User: The target is single-stranded DNA-binding protein from Bacteroidota.

Target sequence: MSSNNRVELTGFLDQDAKIIEQEGKKFVALSIATTDSYKDDAGQWHEKETIWHNVLVFRPAAIQFAEKLKKGDKVELVGSLSYKPFKDEKGNTHNQAAIIAGFVQHQPKKSEEPNQEEINTALQK

Starting binder: NEIDEYEEMLEEYEDALEILKKWIKENKKNGKDSDSNFIEAIEVAADILEDLMEEVKKKLKEAD

All structures and outcomes here are computed predictions, untested by experiment.

What is the verdict on D47H with L52I?

Expert: Neutral, by prediction. Both edits sit in the binder's second helix. The model cannot place the binder confidently with or without them, so there are no contacts to compare. The starting design remains the reference, meaning the best design so far.

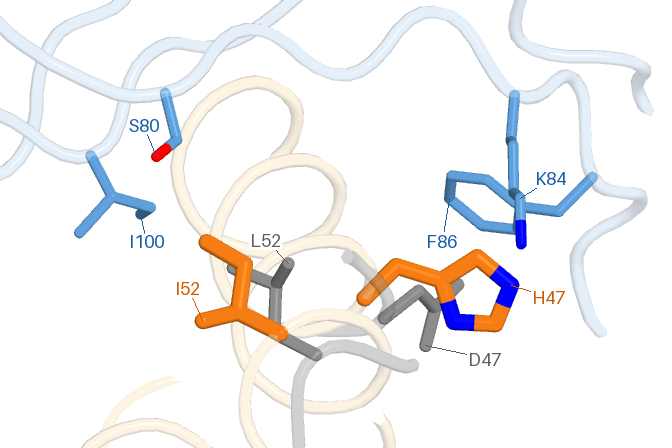
Binder edits D47H and L52I near target S80, K84, F86 and I100, with old side chains gray, new ones orange and target residues blue. Here and below, any dashes link polar atoms that lie close in one sampled model; only those that persist from model to model count as bonds in the text.

User: Is K22L with A41F an upgrade?

Expert: Yes, a predicted upgrade, and the binder now has a defined pose. L22, in the first helix, rests against target Q22. F41, in the second, lies on target N54, V55, L56 and A98. A large ring can cover strand surface that alanine cannot reach, which may anchor the binder, though the credit belongs to the pair. This becomes the reference.

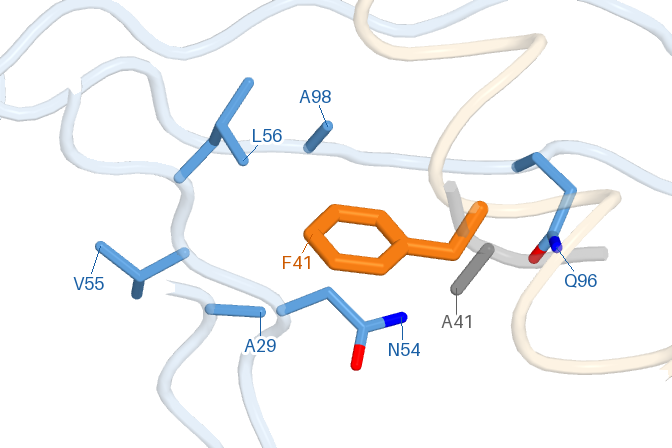
A41F with target A29, N54, V55, L56, Q96 and A98.

User: E12R with F38M would impair recognition of the target. True?

Expert: True, predicted recognition is badly impaired, and the pose becomes uncertain. In the reference, binder E12 forms a salt bridge with target R59, while binder F38 covers target K18, I20 and A29. Arginine would put like charges together, and methionine swaps a flat ring for a flexible chain. Either could be responsible.

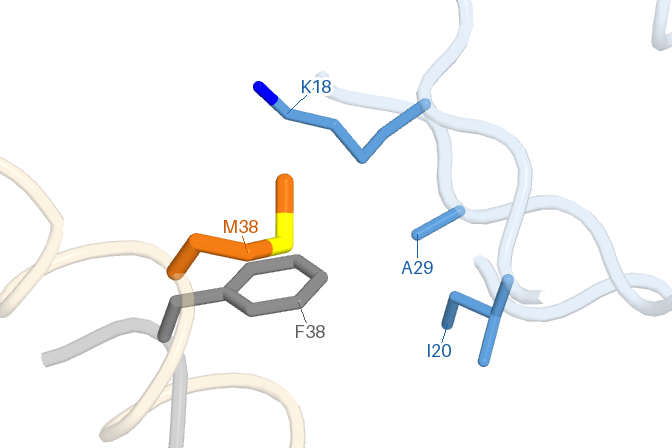
F38M with target K18, I20 and A29.

User: Which binds more tightly, the I48F variant or the reference?

Expert: Neither; they look equivalent in the predictions. Binder I48 touches target S82, K84 and A98, whereas the ring meets S80, L81, S82 and I100. It seems to trade one patch for another, so I48 stays.

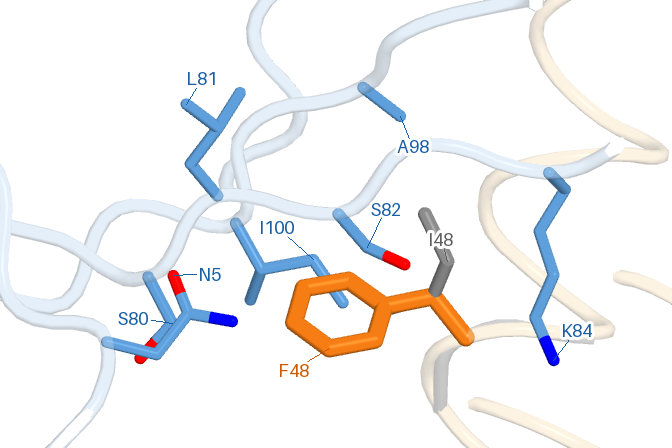
I48F with target N5, S80, L81, S82, K84, A98 and I100.

User: Would Y6F with F38Y bind less well than the reference?

Expert: Yes, it is expected to bind less well. Binder Y6 only grazes target M1, and F6 has no lasting contact; binder M9 loses M1 too. Y38 keeps target K18 but leaves I20 and A29. Its hydroxyl may suit that nonpolar patch poorly, although neither edit is isolated.

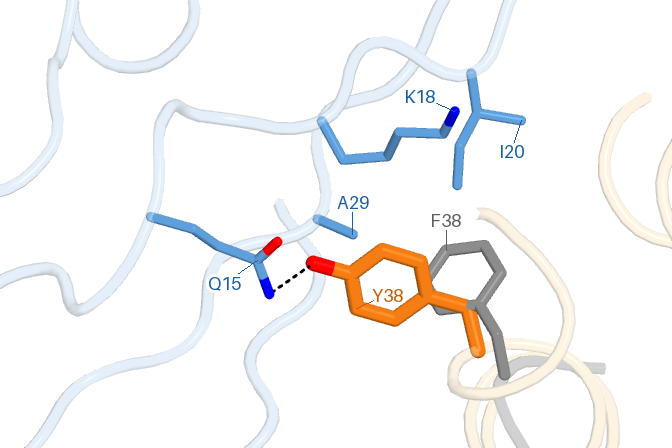
F38Y with target Q15, K18, I20 and A29.

User: How does E40Q with A45N stack up against the reference?

Expert: Behind it on predicted binding, with no reliable placement. In the reference, binder E40 leans on target F86, and A45 brushes target L56, A98 and I100. A larger, polar asparagine may fit that greasy spot badly, but removing the charge at 40 could also matter.

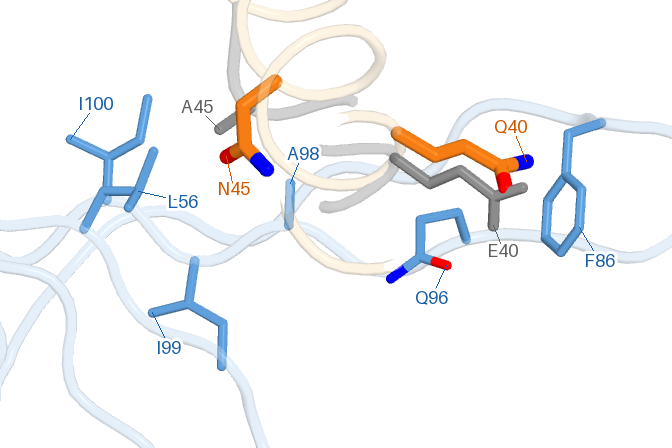
A45N and E40Q with target L56, F86, Q96, A98, I99 and I100.

User: And the verdict on L20E?

Expert: Beneficial, according to the model. Binder L20 touches target F27 and L56, while E20 keeps only F27. Elsewhere, binder E12 gains target P60, and binder I19 gains target I20 and E21. Binder M9, E40 and F41 lose target M1, F86 and V55, respectively. The binder may be settling differently, but the contacts do not clearly explain the gain. L20E joins the reference.

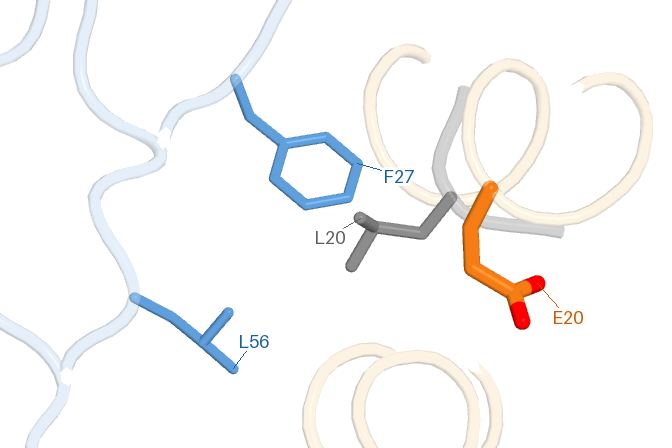
L20E with target F27 and L56.

User: Is D47Y an upgrade?

Expert: No, the prediction is more of a sidegrade. Binder D47 lies against target K84, while tyrosine reaches F86. Binder V44 also moves from K84 to F86, and I48 loses K84. The new packing may simply offset the old, and D47 stays.

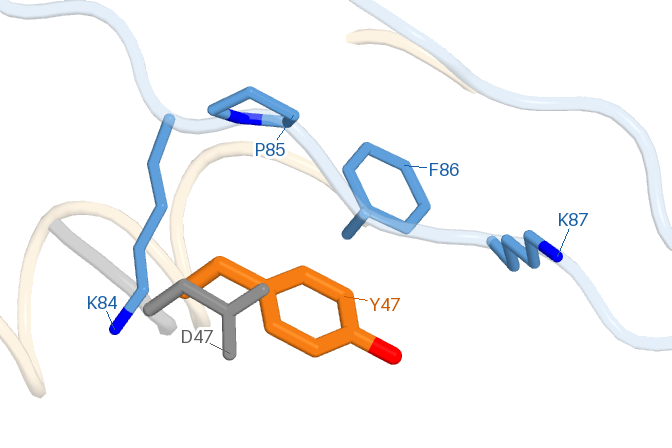
D47Y with target K84, P85, F86 and K87.

User: I42L with L49R would impair recognition. Is that true?

Expert: True, the model has recognition severely impaired and finds no dependable pose. Binder I42 normally sits on target I20 and F27, and L49 on target F58. Leucine alters the shape at one hydrophobic contact, and arginine brings charge to the other. The charge seems the harsher change, but that is an inference.

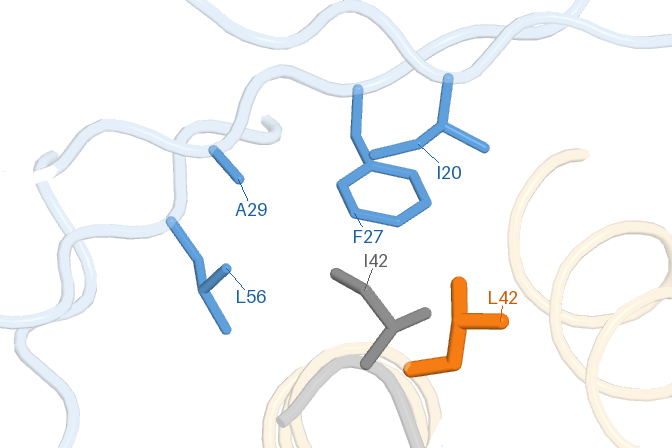
I42L with target I20, F27, A29 and L56.

User: Compare F38N plus I48R with the reference: which binds more tightly?

Expert: The reference, by a wide predicted margin. The variant has no trustworthy pose. Asparagine removes the binder's ring from target K18, I20 and A29. Arginine replaces I48, which contacts target S82, K84 and I100, and might repel K84. Two hydrophobic side chains go at once, so the blame cannot be divided.

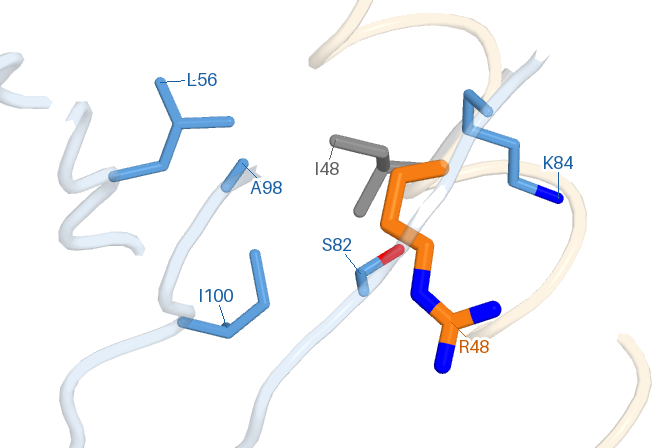
I48R, overlaid on the earlier design's pose, with target L56, S82, K84, A98 and I100.

User: Would E5M with Y13F bind less well?

Expert: Yes, far less well in the model, which can no longer position it with confidence. Both sites are in the first helix. In the reference, E5 has no consistent target contact and Y13 rests on target F58. That casts suspicion on Y13F, though this pair cannot settle it.

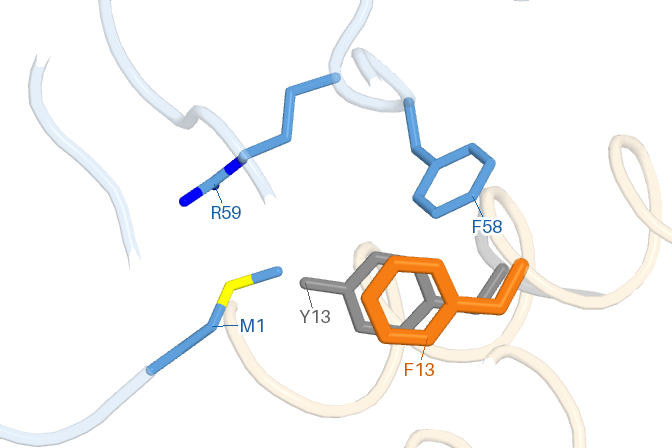
Y13F with target M1, F58 and R59.

User: How does Y13F alone stack up?

Expert: Far behind the reference on predicted binding. The ring still meets target F58, and binder V44 even gains target F86, so the contacts do not account for the drop. Only a hydroxyl is removed, which suggests that it matters, although no hydrogen-bond partner is evident. This edit could be enough to explain the previous result.

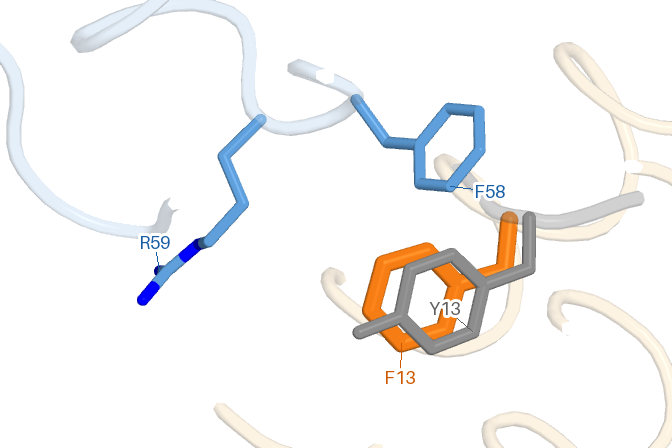
Y13F with target F58 and R59.

User: What is the verdict on E12D with I19V?

Expert: Predicted to be beneficial. Both edits shorten first-helix side chains. D12 retains the salt bridge to target R59 and the packing on R59 and P60. V19 keeps target I20, E21, K25, K26 and F27, giving up Q22. Binder E18 also gains a salt bridge to target K25. Smaller side chains may let the helix seat better, and both edits enter the reference.

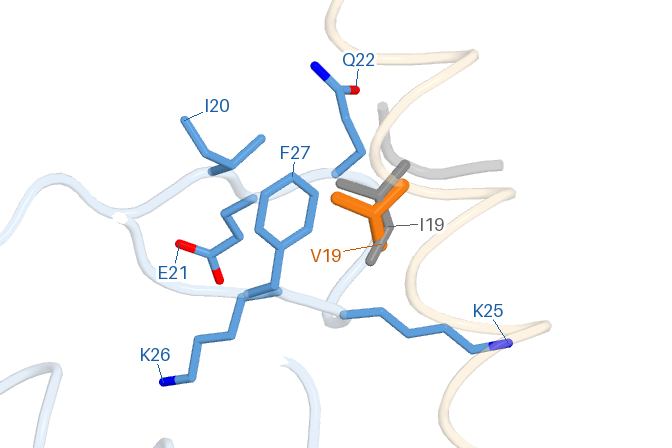
I19V with target I20, E21, Q22, K25, K26 and F27.

User: Is F38K with V44M an upgrade?

Expert: No, a predicted downgrade. Binder K38 loses target I20 and A29 and puts a positive charge beside target K18. M44 touches target K84 and Q96 just as valine does, though binder F41 loses Q96. The lysine looks the likelier cause.

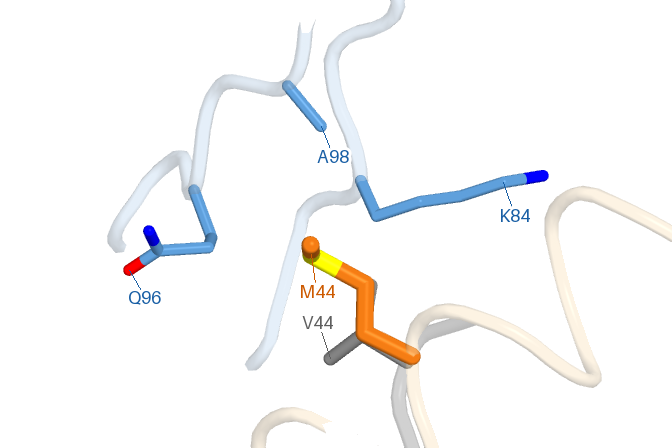
V44M with target K84, Q96 and A98.

User: I48V with K61R would impair recognition. True?

Expert: Not true; computed recognition stays steady. The shorter V48 lets go of target S82 but holds K84 and I100. Neither lysine nor arginine at binder position 61 engages the target consistently. The reference is unchanged.

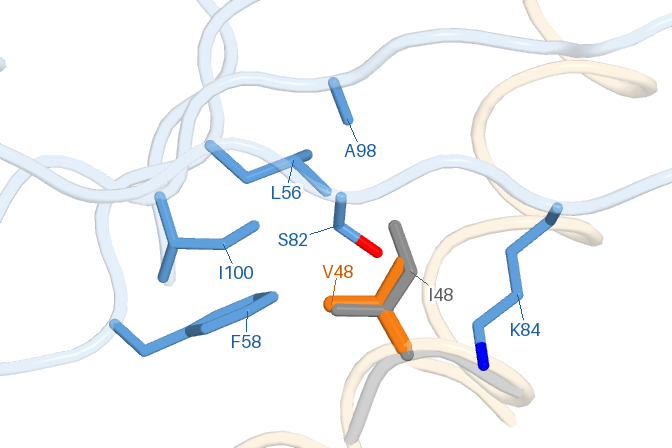
I48V with target L56, F58, S82, K84, A98 and I100.

User: Which binds more tightly, W23F with F38L or the reference?

Expert: The reference does, and the predicted gap is large. Binder F23 keeps tryptophan's partners, target I20 and Q22, with a smaller ring. L38 retains target K18 but loses I20 and A29. New contacts from binder V19, E40 and L52 to target Q22, F86 and I100, respectively, do not compensate. Hydrophobicity alone may be insufficient at 38, though W23F could contribute.

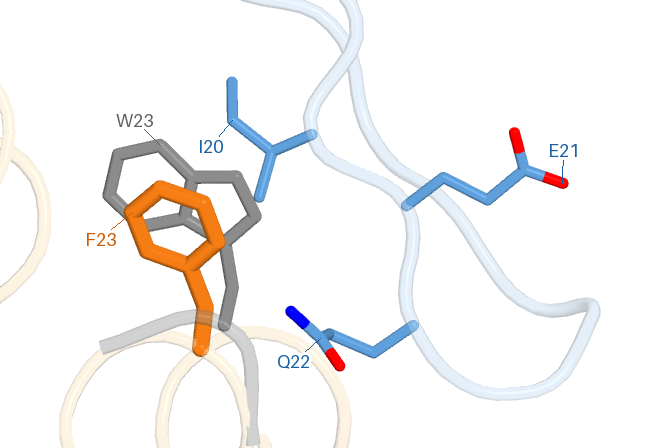
W23F with target I20, E21 and Q22.

User: Would E5Y with I48V bind less well?

Expert: No, about as well, by prediction. In this reference binder E5 forms a salt bridge with target R59, which tyrosine only skims. V48 again keeps target K84 and I100 without S82. That bridge appears dispensable, perhaps because binder D12 also pairs with R59. Neither edit is kept.

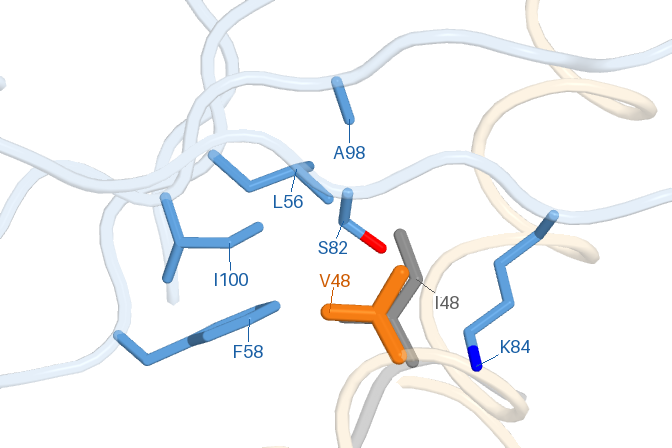
I48V with target L56, F58, S82, K84, A98 and I100.

User: Where does L22F with I42A stand against the reference?

Expert: Far behind in the predictions. Binder F22 keeps target Q22 but loses E23, and A42 no longer reaches target I20 or F27. Binder W23 loses its packing on Q22, and binder E26 its hydrogen bond to it. Binder E40 gains target F86, and binder E18 moves away from the like-charged E23, without saving the variant. A gap at 42, extra bulk at 22, or both may be the cause.

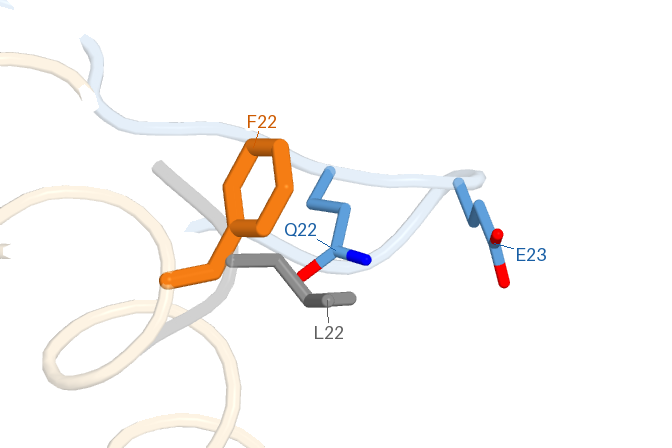
L22F with target Q22 and E23.

User: What is the verdict on F38K alone?

Expert: Detrimental, the model says. Lysine again abandons target I20 and A29 and sits close to the like-charged K18, while binder E26 loses its hydrogen bond to target Q22. The edit lowers predicted binding without V44M, probably through lost packing and repulsion.

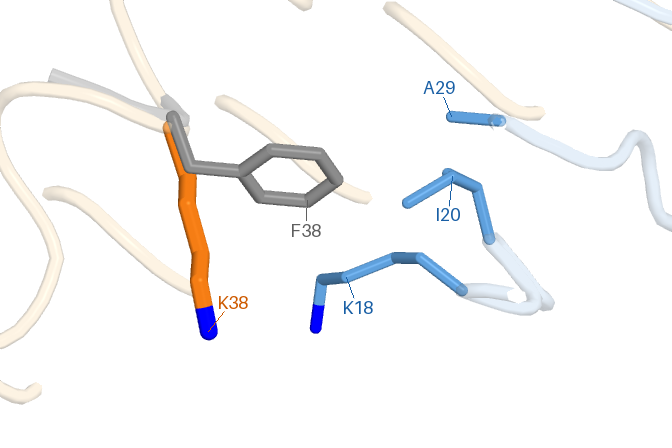
F38K with target K18, I20 and A29.

User: Which design is best overall?

Expert: The one carrying E12D, I19V, L20E, K22L and A41F. It is predicted to bind far better than the start, with a confidently modelled interface.

Final binder: NEIDEYEEMLEDYEDALEVEKLWIKENKKNGKDSDSNFIEFIEVAADILEDLMEEVKKKLKEAD

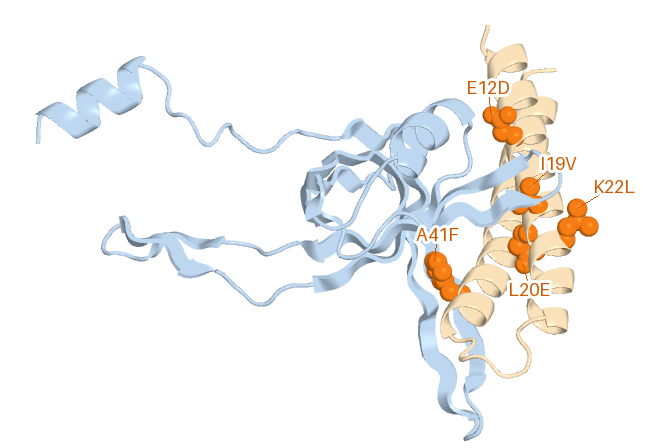
The final complex, with the target pale blue, the binder pale orange and side chains that differ from the start as orange spheres.

User: What does this target want from a binder?

Expert: The predictions favor a hydrophobic face on the second helix, laid across the target's strands. Binder F38 covers target K18, I20 and A29, and every variant replacing it fares worse, though only lysine is tried alone. Binder F41 covers target N54, L56, Q96 and A98, I42 meets I20 and F27, a small A45 sits on L56, and L49 and L52 meet F58. Position 48 is more forgiving, accepting isoleucine, valine or phenylalanine.

On the first helix, they favor tyrosine at 13, hydroxyl included, against target F58 and R59. Binder V19, L22 and W23 pack along the target stretch from I20 to F27, and glutamate is preferred to leucine at 20. Acidic side chains complement the target's basic ones: binder D12 pairs with R59, D15 and E18 with K25, and second-helix D51 with K84.

The changes to avoid are lysine at 38 and phenylalanine at 13. On the less direct evidence of paired edits, the predictions also discourage arginine at 12, 48 or 49, asparagine at 45, and shrinking I42.